# Editing a helical minibinder against a bacterial cyclophilin-like domain

The starting design is a 63-residue minibinder that lays its second helix across a bacterial cyclophilin-like domain-containing protein. All structures and binding outcomes here are computed, and none has been tested experimentally.

Target sequence: MQVTIRTAGRSVAVILDDTAIARDFAAFLPLKLELSDYGKVEKIADLPRSLDVAAEAAGYSPATGDVAFYAPWGNLAIFLHEFRYSDGLVRLGRIDAGLDVLAAPGALTVTIEATSVASQTIKGSQT

Starting binder: NEPPNDPKEQIPFYTKEIAELQAMLANGGGLSEEEREEVEDEIELDLLALPRAIADYEAKQRQ

The two are predicted to dock like this:
Amino acid sequence: MQVTIRTAGRSVAVILDDTAIARDFAAFLPLKLELSDYGKVEKIADLPRSLDVAAEAAGYSPATGDVAFYAPWGNLAIFLHEFRYSDGLVRLGRIDAGLDVLAAPGALTVTIEATSVASQTIKGSQT
Amino acid sequence: NEPPNDPKEQIPFYTKEIAELQAMLANGGGLSEEEREEVEDEIELDLLALPRAIADYEAKQRQ
Repeated sequence: MQVTIRTAGRSVAVILDDTAIARDFAAFLPLKLELSDYGKVEKIADLPRSLDVAAEAAGYSPATGDVAFYAPWGNLAIFLHEFRYSDGLVRLGRIDAGLDVLAAPGALTVTIEATSVASQTIKGSQT
Repeated sequence: NEPPNDPKEQIPFYTKEIAELQAMLANGGGLSEEEREEVEDEIELDLLALPRAIADYEAKQRQ
């Protein structure tokens, strides 16, 4: 499933994992969020509710471009840099294109929406 | 010197590492500019990681 993050006429493409928690996140869309900085490592935003996480889900060490949920604080996290292992992180997906749109320091208002199927359609015959 | 994955172990690890790195800066007459920047960057990463280790630990206690 693809998701689009939009801000100021720019777009970021996200590919969500085929997981129950990623589908739970997608069920909230569309969303309007304010992304803020967590150091130089992440853009973060509170979600309107916590996502349902598995009790046995092990944490992980995030990579640049990961889109994750941090369960203890209830926030979306978009990683601009790799970071330390955290037990409470659950990966939702990753940035496919446009990470640089989010890279500048400072708060950023975005909308997050499911990507239109018509927008994803491969054009007709090769030429 | 690799951080542990268990939040119970992460808390003392990051706390100690921050203190050691801060002491290096306080005594920093032997650090190049590049070395000082590397130490400052590591402190920042540990300062971001420590509150998450605490939150991870506390969340498990409420289970």

On that helix, binder L45, L48 and A49 gather around target F83. Binder R52 lies against target Y38, Y70 and W73 and forms a salt bridge with target E42, while binder D56 hydrogen-bonds to target Y70 and the S86–G88 loop. The binder's opening loop and first helix meet target R84, Y85 and D87. Edits always refer to binder residues.

## E44->D/A55->M

What comes of shortening E44 and lengthening A55 on the second helix?

The pair is expected to reduce affinity and is dropped. D44 loses a faint contact with target G39 and K40, while M55 keeps target Y70 and W73 and adds P72. Methionine may crowd a spot that suits alanine, though either edit could be responsible.

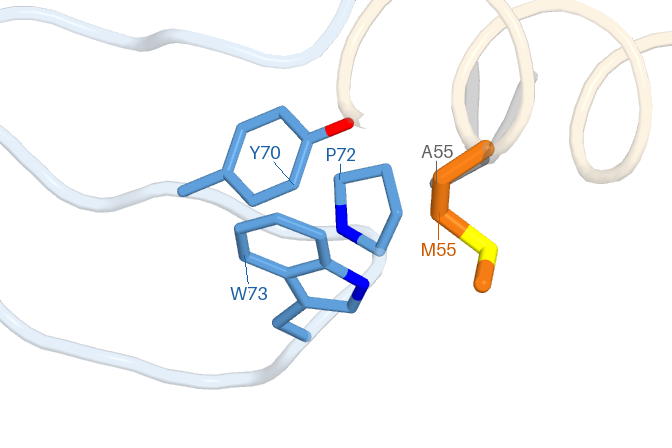
A55->M beside target Y70, P72 and W73, with the old side chain gray, the new one orange and target residues blue. Dashes in these pictures mark polar contacts in a single prediction; the text goes by what most predictions agree on, which may be fewer bonds.

## P3->Y/N5->E/A49->V

How does the binder fare with Y3 and E5 in its opening loop and V49 on the second helix?

It is predicted to bind more tightly and becomes the best design so far. Unlike proline, Y3 rests against target R84 and hydrogen-bonds to it. E5 still touches target Y85, and V49 offers more nonpolar surface to target F83 and R84. Binder R52 also reaches target F83, while binder D46 loses its salt bridge to target R84. Credit cannot be divided among the edits.

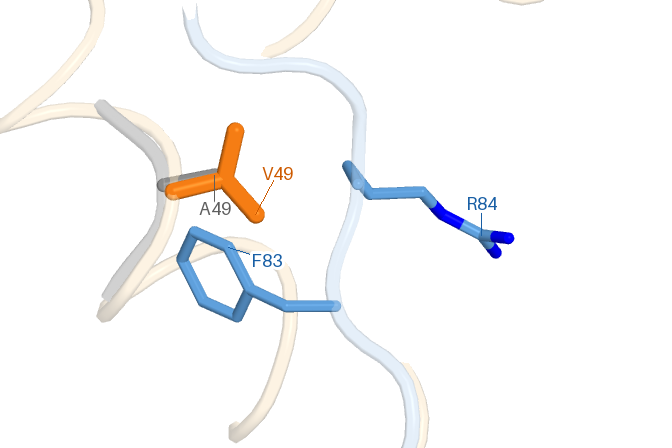
A49->V next to target F83 and R84.

## L48->I/D56->Y

What if L48 becomes isoleucine and D56 tyrosine?

The result is a far poorer predicted binder, with no reliable placement, and is discarded. L48 had nestled among target Y38, G39, V41 and F83, where isoleucine's earlier branch may fit badly. Tyrosine is probably too bulky to reproduce D56's hydrogen bonds with the target loop.

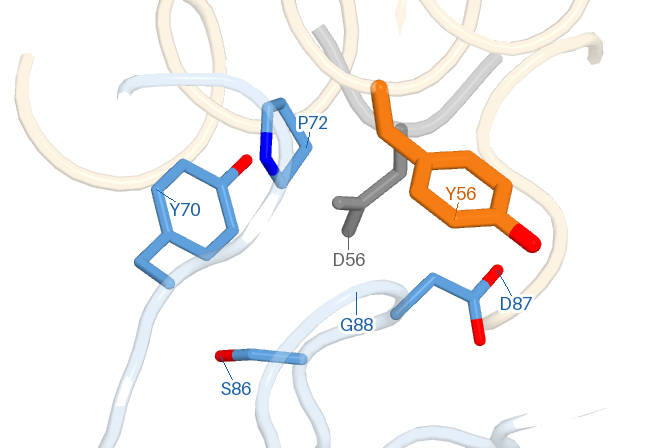
D56->Y with target Y70, P72 and S86–G88.

## Y3->F/R52->G

What happens without the hydroxyl of Y3 and the side chain of R52?

Predicted affinity falls sharply, and the complex cannot be modelled with confidence. Glycine can supply neither arginine's salt bridge to target E42 nor its contact with the surrounding aromatic rings, and it tends to loosen helices. That seems the greater loss, although F3 may also forfeit the hydrogen bond to target R84.

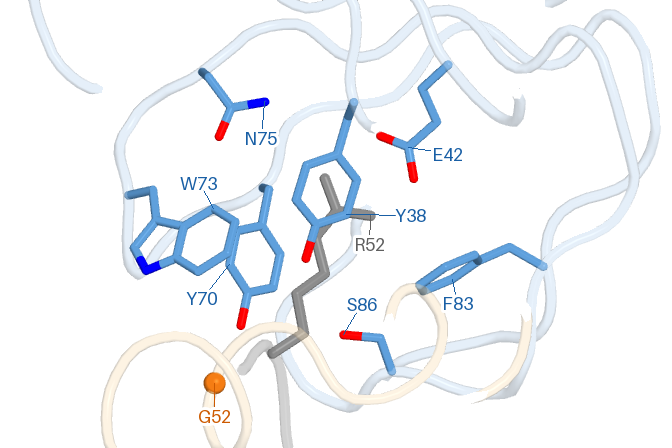
R52->G laid onto the earlier pose, with target Y38, E42, Y70, W73 and F83.

## N1->E/Y3->P/V39->I

How does restoring P3 turn out alongside E1 and I39?

The predicted effect is strongly negative, so the best design so far stands. Binder positions 1 and 39 have no lasting target contact before or after. Proline gives up tyrosine's hydrogen bond and close contact with target R84, which is the likeliest cause.

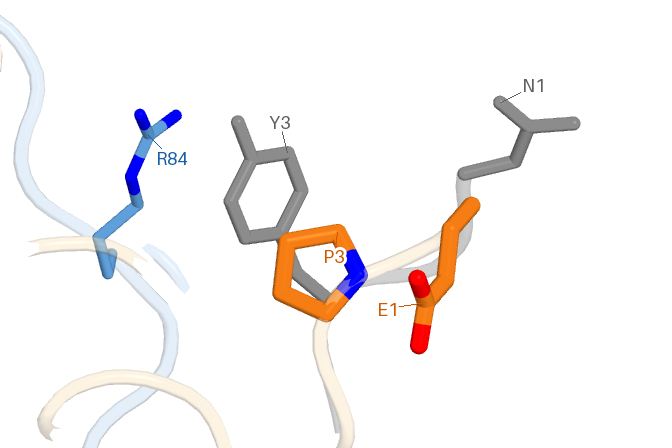
Y3->P and N1->E, shown with target R84.

## L45->Y/P51->E

What do tyrosine at 45 and glutamate at 51 do on the second helix?

They are expected to enhance affinity, and both are carried forward. Y45 retains leucine's contacts with target F83 and R84, adds V41, and hydrogen-bonds to target E82 and the R84 backbone. E51 stays against target W73 and gains a hydrogen bond to target Y38. Binder D41 also forms a salt bridge with target K40. Removing a proline may steady the helix too, but neither edit is isolated.

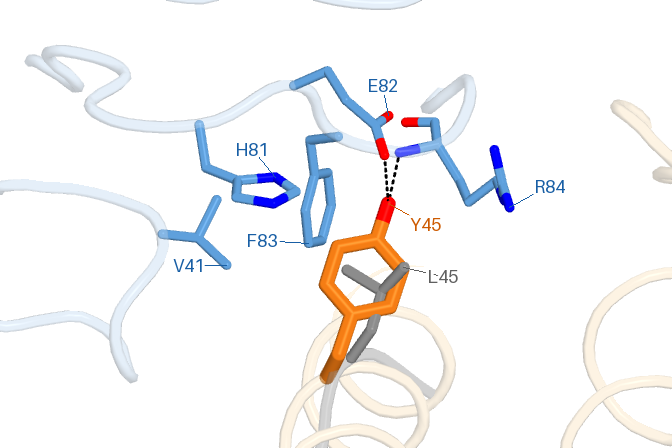
L45->Y among target V41 and H81–R84.

## E5->N/Y45->L

What follows when positions 5 and 45 return to their starting residues?

This variant is predicted to bind much more weakly, with no dependable pose, and is set aside. E5 had touched target Y85, and leucine lacks Y45's hydrogen-bonding hydroxyl. Yet the starting design carries both N5 and L45, so the contacts do not fully explain so large a drop.

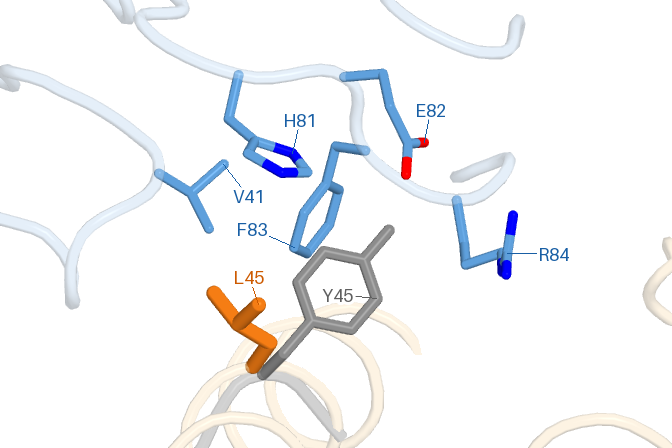
Y45->L laid onto the earlier pose, with target V41 and H81–R84.

## E2->P/K60->L

What about proline in the opening loop and leucine near the end of the second helix?

The predicted effect is positive, making this the best design so far. Position 2 has no stable target contact either way, and L60 only grazes target D87, where lysine formed a salt bridge. The contacts do not explain the gain; proline might stiffen the loop, or leucine might favor the helix.

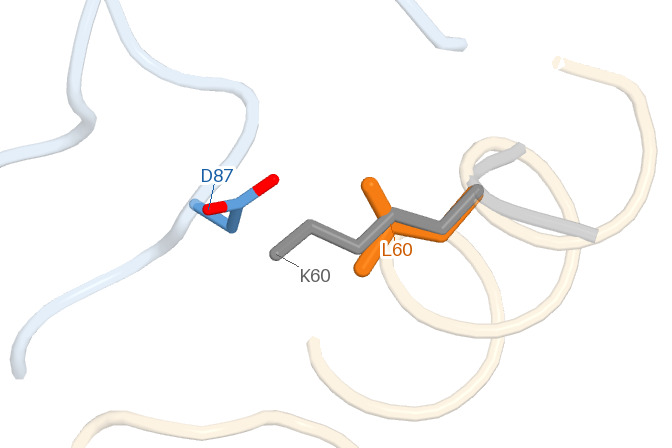
K60->L near target D87.

## E5->L/Y45->I

How do aliphatic side chains fare at 5 and 45?

They are expected to reduce affinity greatly, and the binder's position becomes uncertain. L5 removes a charge beside target Y85. Isoleucine has neither the ring that Y45 spreads over target V41, F83 and R84 nor a hydroxyl for the R84 backbone, which may account for the loss.

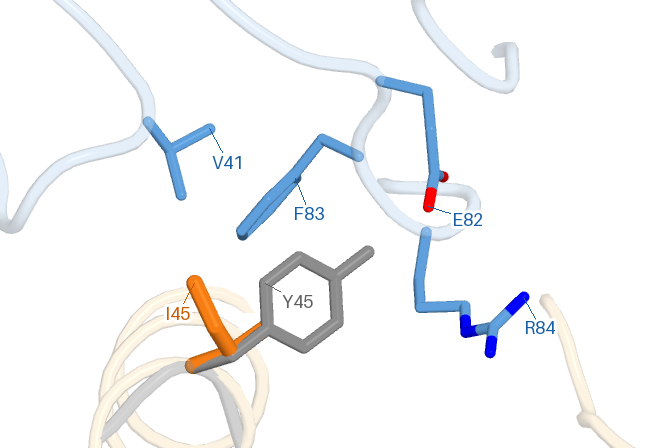
Y45->I laid onto the earlier pose, with target V41 and E82–R84.

## Y45->R/D56->T

What changes with arginine at 45 and threonine at 56?

The design is a much poorer predicted binder and is not kept. R45 merely brushes target V41, abandoning F83 and R84, perhaps repelled by the latter's like charge. T56 still hydrogen-bonds to target Y70 and the D87 backbone but loses S86 and G88. Both sites give up contacts, so both may contribute.

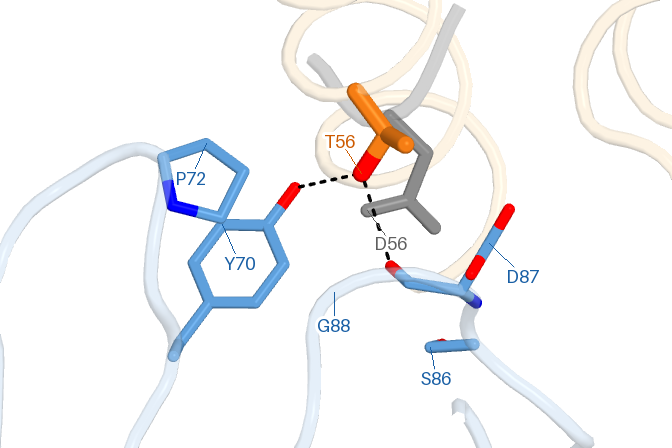
D56->T beside target Y70, P72 and S86–G88.

## E5->R/L48->I

What if a charge reversal at 5 accompanies isoleucine at 48?

Much weaker binding is predicted, with no trustworthy arrangement of the chains. R5 may be unwelcome beside target Y85, given the neighboring R84. However, both trials containing I48 lose the pose, suggesting that leucine's shape matters between target Y38 and F83.

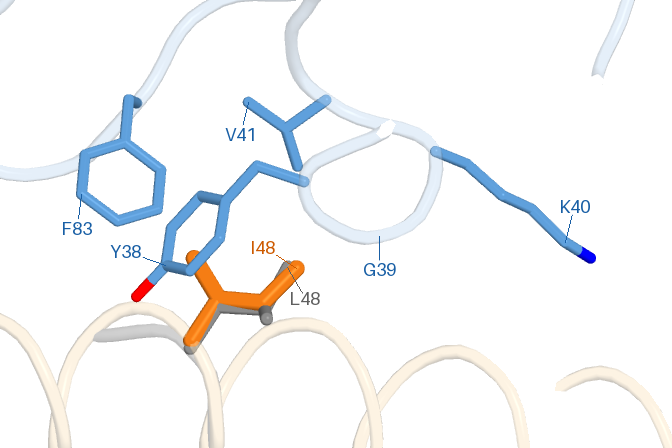
L48->I laid onto the earlier pose, with target Y38–V41 and F83.

## Y45->L/A55->V

How does leucine at 45 fare when paired with valine at 55?

The predicted effect is heavily negative, and the pose is again unresolved. Leucine cannot make Y45's side-chain hydrogen bond to the target R84 backbone. Branched valine may also crowd target Y70 and W73, against which the small A55 sits.

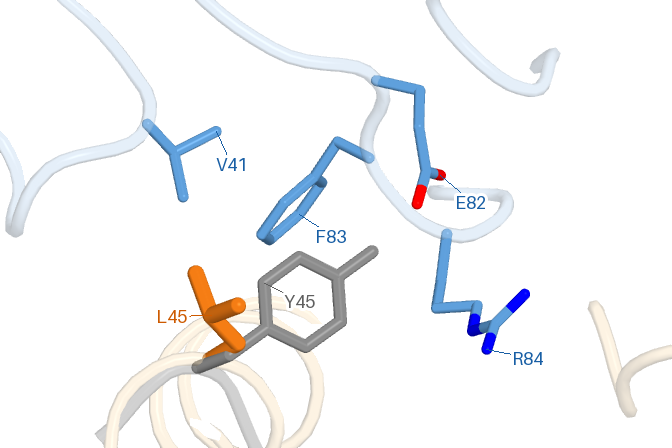
Y45->L laid onto the earlier pose, with target V41 and E82–R84.

## E44->W/R52->I

What results from hydrophobic residues at 44 and 52?

Expected affinity drops steeply, and no convincing complex emerges. W44 adds bulk where glutamate only skimmed target G39 and K40. Isoleucine lacks arginine's reach among the target's aromatic rings and its charge for target E42. Together with the glycine trial, this suggests that R52 is an anchor.

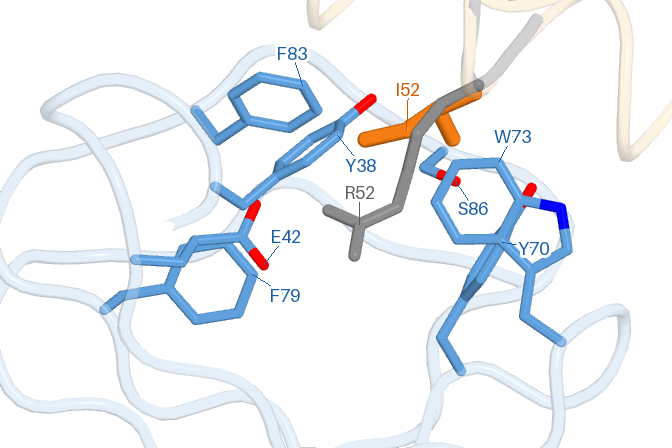
R52->I laid onto the earlier pose, with target Y38, E42, Y70, W73 and F83.

## E5->N/V49->A

What happens on going back to N5 and A49?

The variant is predicted to bind more weakly and is dropped. N5 still meets target Y85, but A49 touches target F83 alone, losing R84, which binder Y14 now contacts. Valine probably fills this space better. Since N5 keeps a pose here, L45 becomes the stronger suspect in the earlier E5->N/Y45->L trial.

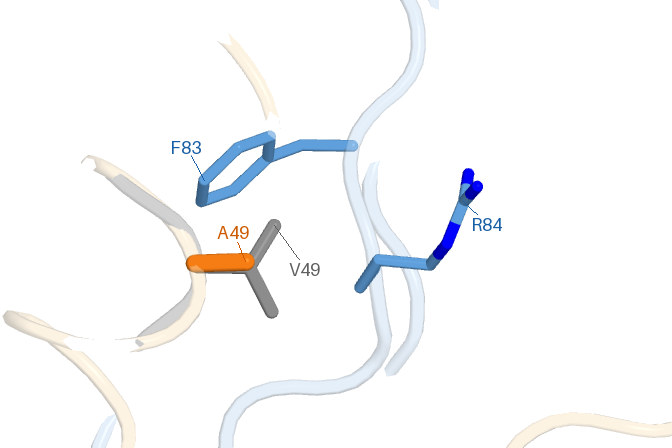
V49->A beside target F83 and R84.

## Y3->D/E5->S

How does the opening loop do with aspartate at 3 and serine at 5?

These edits are expected to reduce affinity substantially. Despite its opposite charge, D3 makes no lasting contact with target R84, while S5 stays against target Y85. Binder Y14 gains a hydrogen bond to target R84, but binder P7 leaves target D87 and binder Q10 loses the target Y85 backbone. Y3 may help hold this whole segment in place.

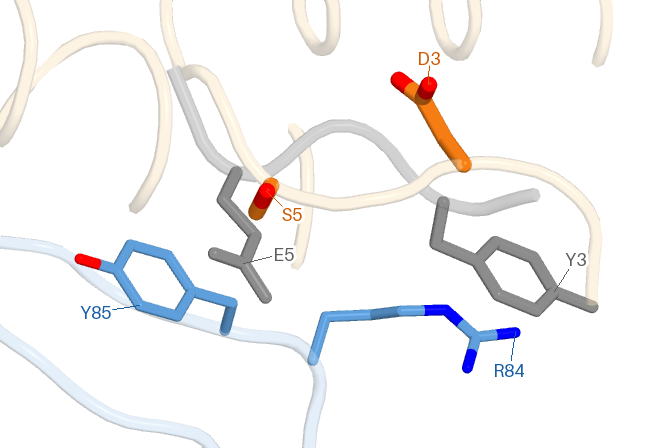
Y3->D and E5->S with target R84 and Y85.

## Y45->W/E51->D

What comes of a larger ring at 45 and a shorter acid at 51?

The outcome is a far poorer predicted binder, so neither edit is kept. W45 touches target V41, H81 and F83 but loses R84, including the backbone hydrogen bond. D51 only grazes target Y38 and W73, apparently too short to bond with Y38. Binder D41 also parts from target K40, and binder R52 from target F83.

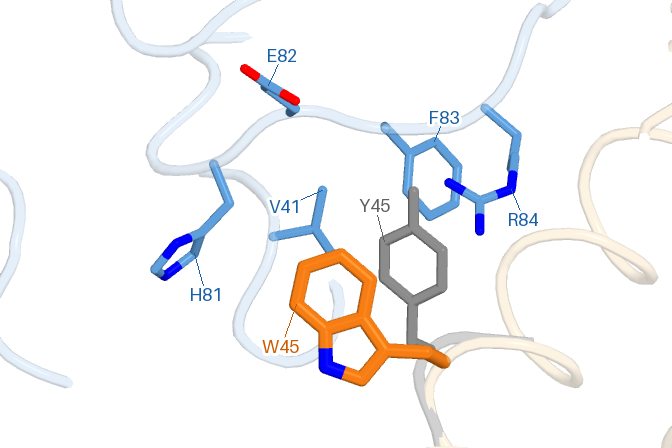
Y45->W among target V41 and H81–R84.

## L48->N/D56->E

What if position 48 turns polar and the acid at 56 grows longer?

The predicted effect is severely negative, leaving no credible pose. Asparagine is probably a poor match for the nonpolar surface of target V41 and F83. Glutamate keeps the charge but may overshoot the hydrogen-bonding partners of D56 at target Y70 and S86–G88.

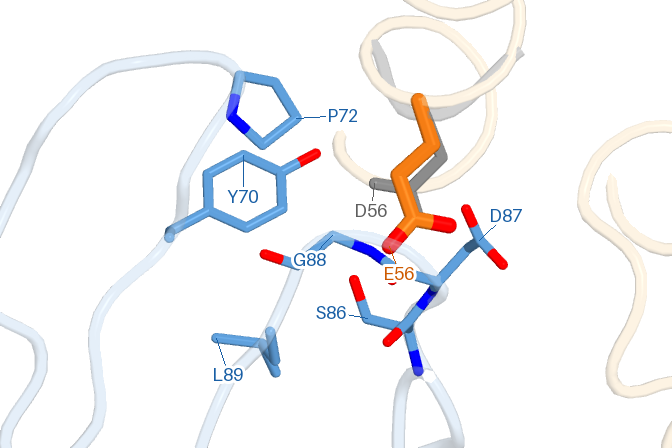
D56->E laid onto the earlier pose, with target Y70, P72 and S86–L89.

## The resulting design

The overall best carries E2->P/P3->Y/N5->E/L45->Y/A49->V/P51->E/K60->L. It is a far better predicted binder than the start, with a confidently modelled interface.

Final binder: NPYPEDPKEQIPFYTKEIAELQAMLANGGGLSEEEREEVEDEIEYDLLVLERAIADYEALQRQ

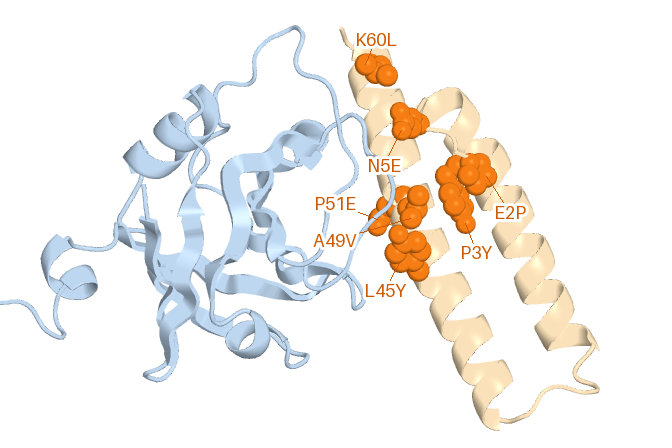
The whole final complex, with the target pale blue, the binder pale orange and side chains that differ from the start as orange spheres.

## What this target wants from a binder

The predictions favor a helix presenting leucine at 48 to target Y38, V41 and F83, arginine at 52 to target E42 and its aromatic neighbors, and a short aspartate at 56 to target Y70 and S86–G88. Around target R84, they favor tyrosines at binder positions 3 and 45, combining ring contact with hydrogen bonding, and valine at 49. Glutamate at 51 reaches target Y38, glutamate at 5 lies against target Y85, and a small alanine at 55 suits target Y70 and W73.

The predictions argue against bulk at 55, against replacing either tyrosine, and against even conservative swaps such as L48->I, E51->D or D56->E. The salt bridge from binder position 60 appears dispensable. Because every trial combines edits, each of these preferences remains an inference.